# Interface mutations in a minibinder against a nucleotidyltransferase

The target is a nucleotidyltransferase from Pseudomonadota.

Target sequence: MRPSVAINLKRAAVRELANRFHTANPRIFGSVLHGTDQDGSDLDVLVDALPGTTLFDLGGLQAELEDLLGVRVDVLTPGDLPPKIRDRVLAEAQPV

Starting binder sequence: SEEPKKLFREIAALFERFSELLKRLKEAGFDREYHRFTAILSFAKNRNETLAEEFEEGMYEEVERALKALKADLEDNIGMMEGIL

Predicted structure:
Amino acid sequence: MRPSVAINLKRAAVRELANRFHTANPRIFGSVLHGTDQDGSDLDVLVDALPGTTLFDLGGLQAELEDLLGVRVDVLTPGDLPPKIRDRVLAEAQPV
Amino acid sequence: SEEPKKLFREIAALFERFSELLKRLKEAGFDREYHRFTAILSFAKNRNETLAEEFEEGMYEEVERALKALKADLEDNIGMMEGIL
């Protein structure tokens, strides 16, 4: 299944999971944002980590999103974005 | 001992330990734990790669601070896996 199809079916559940794992403002970027995603593409999800959010929380969120959506998911925070693309991705990312 | 290069080496060793524990979780049938900790390792490796890029750009203080936090998080997660096994 294309990641864009999977997330469109589950947007509310994605937002609920982000909240449950102490993150905010789930956004999409990359191939799904641009409509170029294919079967086997990753879903790129950008979140803000709330104070006290741990690596365990972020990894947990990623694992649960993969289970929910049935696709590979990469969860990132703004600081995890490669410096060269960080400003562009932050400007173009769209809310889940 | 707090220099970013030393921290990168220590984190590389923690990644190796983390991966070994993942194999043991899988072999022991802890499938839910295996899935979660695999995702955690993936996230940590991505963060480490971004920090390596920032190091090459000269952001030494910020990178050192973030590497210390990453190291501590990896050590905590390794301890969790050891406690399960």

All structures and binding outcomes described here are computed, not measured.

## 1. p.Glu54Tyr

Predicted affinity increases with p.Glu54Tyr, in the binder's second helix. The glutamate forms a salt bridge with target Arg86, whereas the tyrosine rests against target Pro83 and hydrogen-bonds to the backbone of Leu81. An aromatic ring plausibly suits this proline-bearing loop. The mutant becomes the working design.

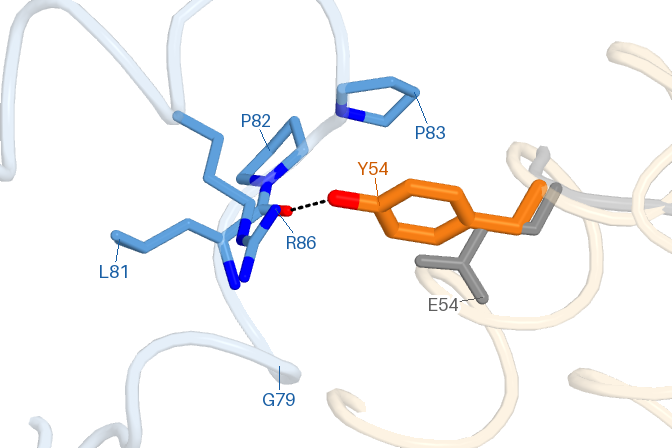
Binder p.Glu54Tyr, with the old side chain gray, the new one orange, and target residues including Leu81, Pro83 and Arg86 blue. Each close-up shows one of several predicted models, with close polar atoms joined by dashes; only those that persist from model to model count as bonds in the text.

## 2. p.Arg36Glu

The helix 2 mutation p.Arg36Glu is computed to be strongly unfavorable. Arginine lies against target Phe56 and Gly60 and hydrogen-bonds to the Phe56 backbone. Glutamate gives up these contacts and brings a negative charge near target Glu64, which probably repels it. The mutation is dropped.

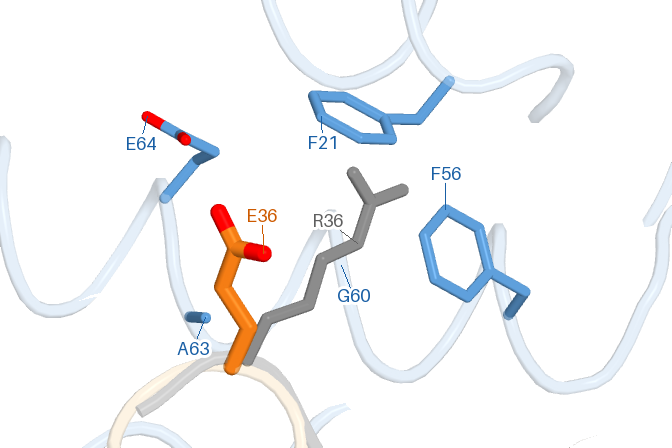
Binder p.Arg36Glu beside target Phe56, Gly60 and Glu64.

## 3. p.Arg36Leu and p.Asp73Glu

Together, p.Arg36Leu and p.Asp73Glu are expected to help. Binder Leu36 loses arginine's hydrogen bond but keeps a nonpolar contact with target Phe56. In helix 3, where Asp73 touches only target Leu55, the longer Glu73 also reaches target Thr54 and hydrogen-bonds to the Leu55 backbone. Either mutation could account for the gain, and both enter the working design.

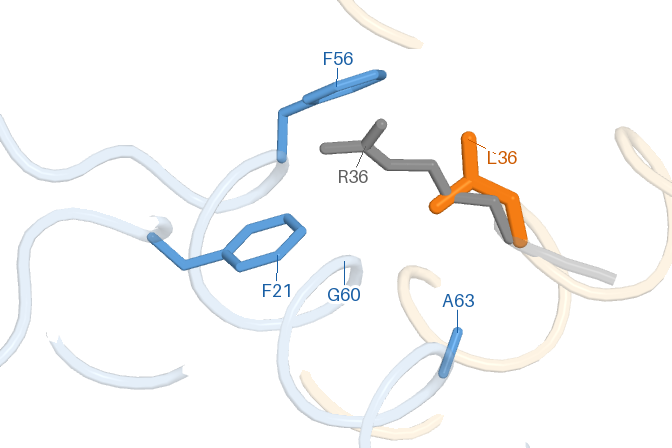
Binder p.Arg36Leu with target Phe56, Gly60 and Ala63.

## 4. p.Ile40Tyr and p.Tyr54Arg

With p.Ile40Tyr and p.Tyr54Arg, both in helix 2, predicted affinity decreases sharply. Binder Ile40 normally nestles against target Leu55, Phe56 and Gly59, while binder Tyr54 engages the target's Pro83 loop. The mutant cannot be placed reliably, so crowding by the larger Tyr40 is only a conjecture. Neither mutation is kept.

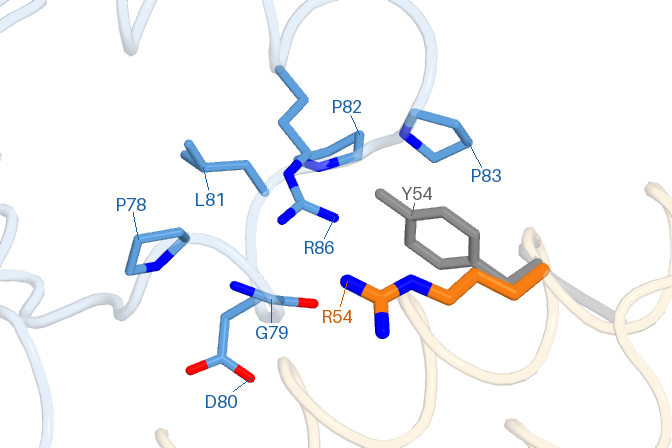
Binder p.Tyr54Arg, overlaid on the working design's pose, near target Leu81, Pro83 and Arg86.

## 5. p.His35Val

In helix 2, p.His35Val is expected to hurt. Histidine hydrogen-bonds to target Asp67, while the short, nonpolar valine finds no lasting partner. Binder Ala39 also loses touch with target Gln62, and binder Leu74 with target Leu55. The histidine, which stays, may help seat the binder by reaching this acidic part of the target helix.

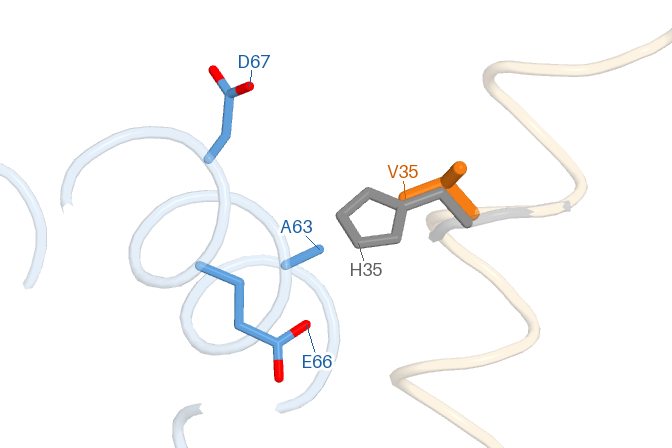
Binder p.His35Val opposite target Ala63, Glu66 and Asp67.

## 6. p.Arg47Ala

Predicted affinity decreases steeply with p.Arg47Ala, and the working design is unchanged. Alanine cannot make the salt bridge that links this helix 2 position to target Asp80. No dependable binding mode emerges for the mutant, which suggests that the charge pair is an important anchor.

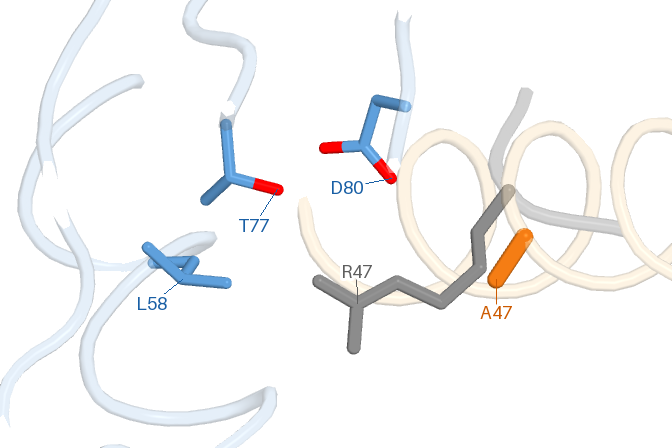
Binder p.Arg47Ala with target Leu58, Thr77 and Asp80.

## 7. p.Phe43Val

Midway along helix 2, p.Phe43Val is computed to be favorable and is carried forward. Valine retains phenylalanine's contacts with target Leu55 and Leu58 but no longer reaches Val75. Binder His35 gains contact with target Ala63 and a hydrogen bond to Glu66, and binder Ala39 meets target Gly59, although binder Leu74 parts from target Leu55. The smaller side chain may let the helix settle more closely.

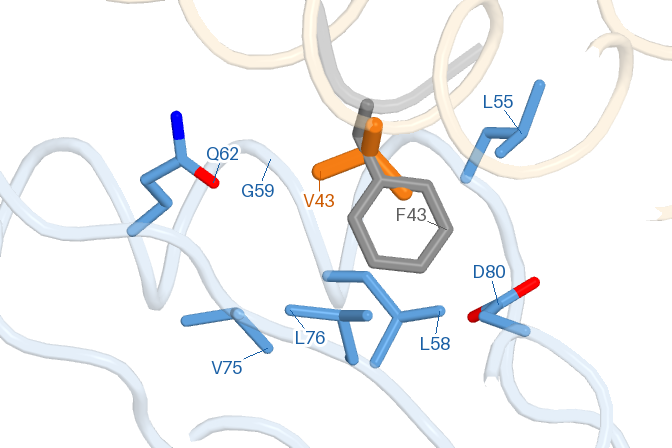
Binder p.Phe43Val among target Leu55, Leu58, Gly59 and Val75.

## 8. p.Glu53Arg and p.Glu73Leu

Combining p.Glu53Arg in helix 2 with p.Glu73Leu in helix 3 is expected to hurt substantially. In the working design, Glu53 touches target Pro83, and Glu73 hydrogen-bonds to the backbone of target Leu55. A leucine side chain cannot make that bond, but the mutant's placement is too uncertain to interpret, and neither mutation is isolated. Both are discarded.

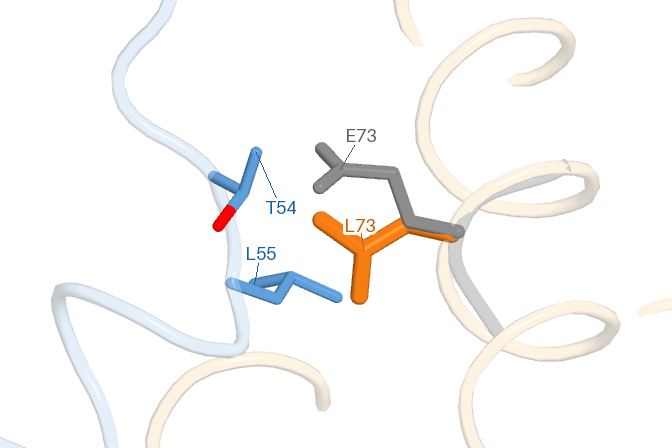
Binder p.Glu73Leu, superimposed on the working design's pose, beside target Thr54 and Leu55.

## 9. p.Tyr54Gln

Predicted affinity is essentially unchanged by p.Tyr54Gln. Glutamine stays against target Pro83 and hydrogen-bonds to target Arg86 in place of the Leu81 backbone. A ring therefore seems dispensable when another side chain offers both loop contact and a polar bond. The working design keeps Tyr54.

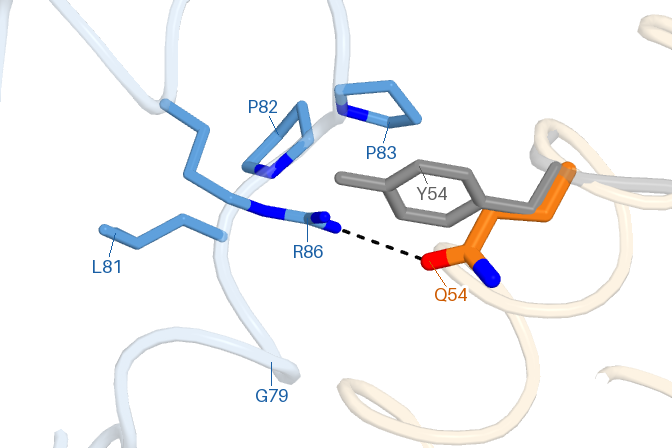
Binder p.Tyr54Gln near target Leu81, Pro83 and Arg86.

## 10. p.Ala39Met

The mutation p.Ala39Met is computed to be highly unfavorable and is not adopted. The alanine, in helix 2, fits against target Gly59, Gln62 and Ala63. Methionine is probably too long for this close approach between helices, although the mutant yields no trustworthy complex in which to confirm a clash.

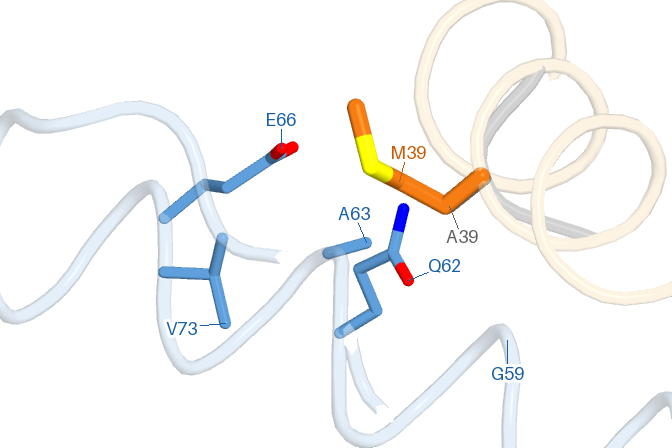
Binder p.Ala39Met, laid onto the working design's pose, with target Gly59, Gln62 and Ala63.

## 11. p.Arg47Lys

The exchange p.Arg47Lys is computed to be roughly neutral. Lysine preserves the salt bridge with target Asp80, while binder His35 shifts its hydrogen bond from target Glu66 to the Ala63 backbone. Set beside the alanine mutant, this suggests that position 47 needs a long, positively charged side chain. Arginine remains in the working design.

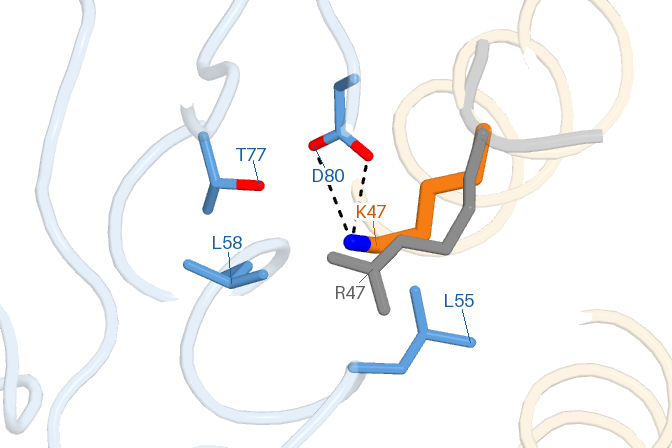
Binder p.Arg47Lys with target Leu58, Thr77 and Asp80.

## 12. p.Glu57Met

Late in helix 2, p.Glu57Met is expected to make little difference and is not retained. Both side chains lean on target Pro83, so charge appears unimportant here. The hydrogen bond from binder Ser42 to target Gln62 disappears without evident cost.

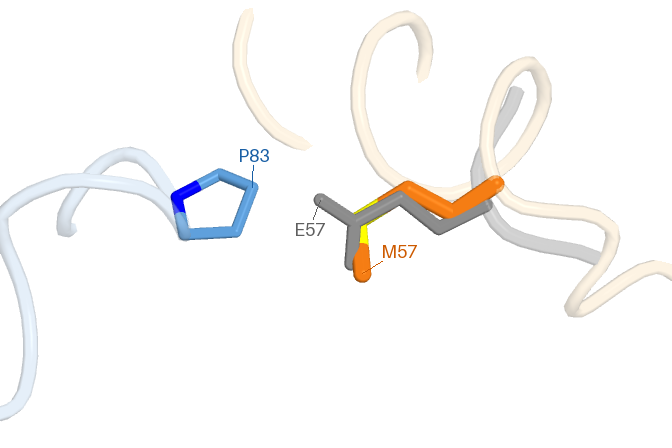
Binder p.Glu57Met next to target Pro83.

## 13. p.Phe37Tyr and p.Tyr54Glu

Predicted affinity stays about level with p.Phe37Tyr and p.Tyr54Glu. Either ring at binder position 37, in helix 2, only grazes target Phe56. Binder Glu54 trades the tyrosine's loop contacts for the original salt bridge with target Arg86. The contacts do not explain why undoing the first mutant's gain costs so little here. Neither mutation is carried forward.

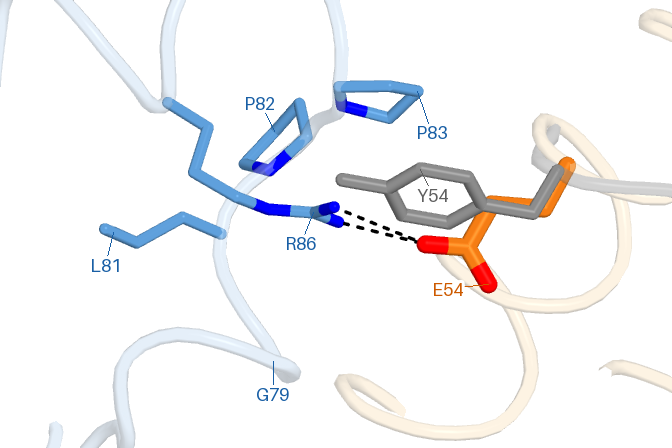
Binder p.Tyr54Glu beside target Leu81, Pro83 and Arg86.

## 14. p.Arg32Tyr and p.Ile40Arg

The helix 2 pair p.Arg32Tyr and p.Ile40Arg is computed to be very unfavorable and is set aside. Binder position 32 scarcely reaches target Glu64 in either form. Binder Arg40 loses isoleucine's contact with target Leu55, and binder Leu36 and Ala39 separate from target Phe56 and Gly59, respectively, though binder Asn77 now meets Phe56. A charge in this nonpolar patch is the likelier cause, but it is not tested alone.

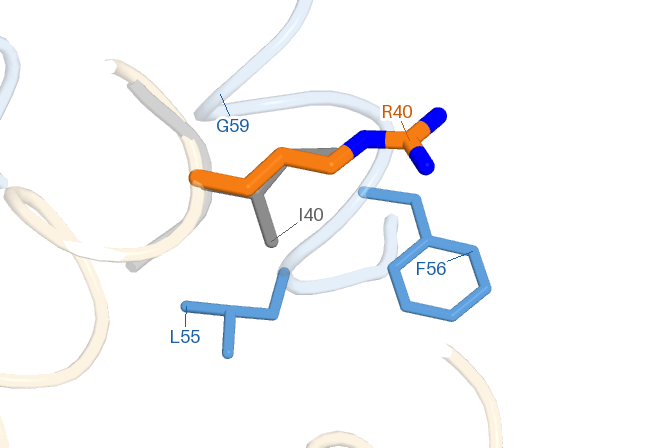
Binder p.Ile40Arg with target Leu55, Phe56 and Gly59.

## 15. p.Ile40Val and p.Met80Tyr

Jointly, p.Ile40Val and p.Met80Tyr leave predicted affinity much as it is. Binder Val40 still touches target Leu55 and Gly59 but not Phe56, and Tyr80 in binder helix 3 does not sustain methionine's contact with that ring. Some coverage of target Phe56 thus seems expendable. The working design stands.

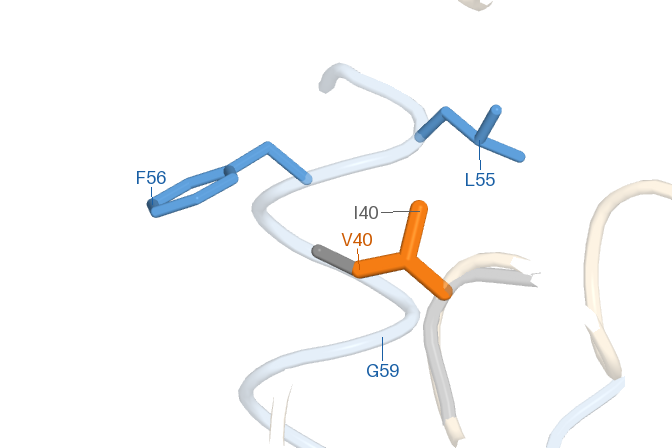
Binder p.Ile40Val facing target Leu55, Phe56 and Gly59.

## 16. p.Glu53Met

The mutation p.Glu53Met is expected neither to help nor to hurt appreciably. Methionine keeps glutamate's contact with target Pro83 and extends to Pro82, but extra nonpolar contact on this loop apparently adds little. Glutamate is retained.

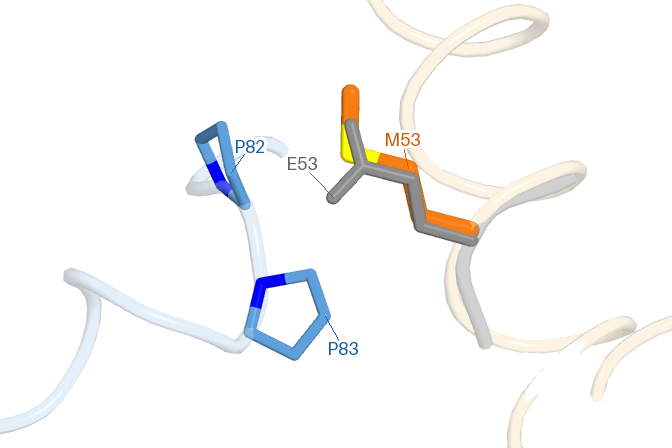
Binder p.Glu53Met alongside target Pro82 and Pro83.

## 17. p.Ala39Asp and p.Met80Leu

The mutant carrying p.Ala39Asp and p.Met80Leu is computed to be about neutral and is not adopted. Binder Asp39 keeps alanine's contacts and hydrogen-bonds to target Gln62, but lies near the like-charged target Glu66, which loses its bond to binder His35. These effects may cancel. Binder Leu80 touches target Phe56 as methionine does.

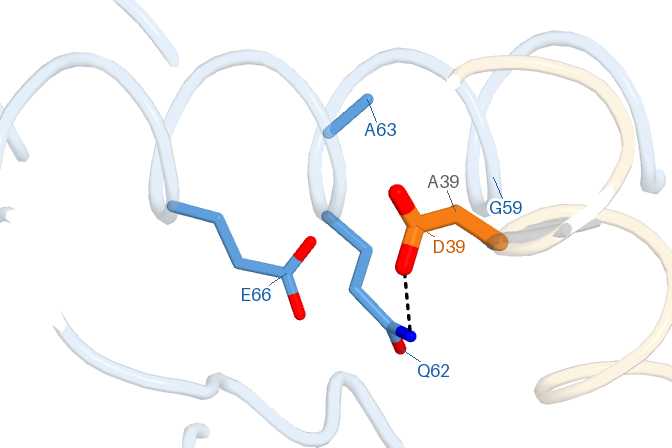
Binder p.Ala39Asp with target Gly59, Gln62, Ala63 and Glu66.

## What the predictions favor

The best design overall is mutant 7, which carries p.Arg36Leu, p.Phe43Val, p.Glu54Tyr and p.Asp73Glu. Its predicted affinity is far above that of the starting binder, and its interface is modelled with confidence.

Final binder sequence: SEEPKKLFREIAALFERFSELLKRLKEAGFDREYHLFTAILSVAKNRNETLAEYFEEGMYEEVERALKALKAELEDNIGMMEGIL

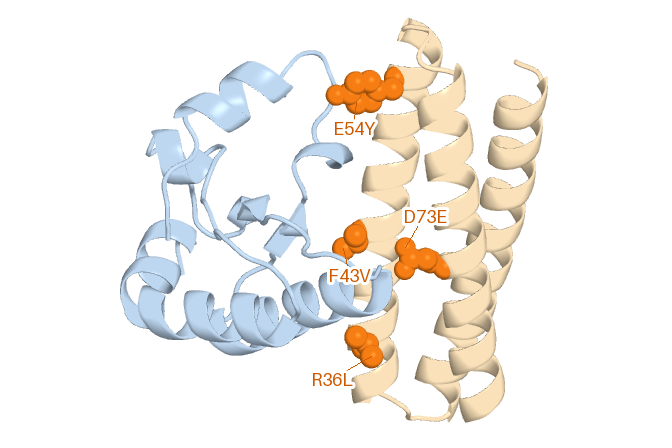
The final complex, with the target pale blue, the binder pale orange, and side chains that differ from the start as orange spheres.

The predictions favor a compact, largely nonpolar face on binder helix 2, laid against the target helix from Leu55 to Ala63. Binder Leu36, Ala39, Ile40 and Val43 form this core. Valine is preferred to phenylalanine at 43, and double mutants tolerate valine at 40 or aspartate at 39.

Around the core, the favored binder residues are polar: histidine at 35 to reach target Glu66 or Asp67, and arginine or lysine at 47 to pair with target Asp80. Binder Glu73 bonds to the target's Leu55 backbone, though its benefit cannot be separated from that of binder Leu36. The target's Pro83 loop is more permissive, accepting tyrosine or glutamine at binder position 54 and glutamate or methionine at 53 and 57.

The predictions argue against glutamate at binder position 36, methionine at 39, and short nonpolar residues at 35 or 47. Tyrosine or arginine at 40, arginine at 53 or 54, and leucine at 73 also warrant caution, although the evidence against them comes only from double mutants.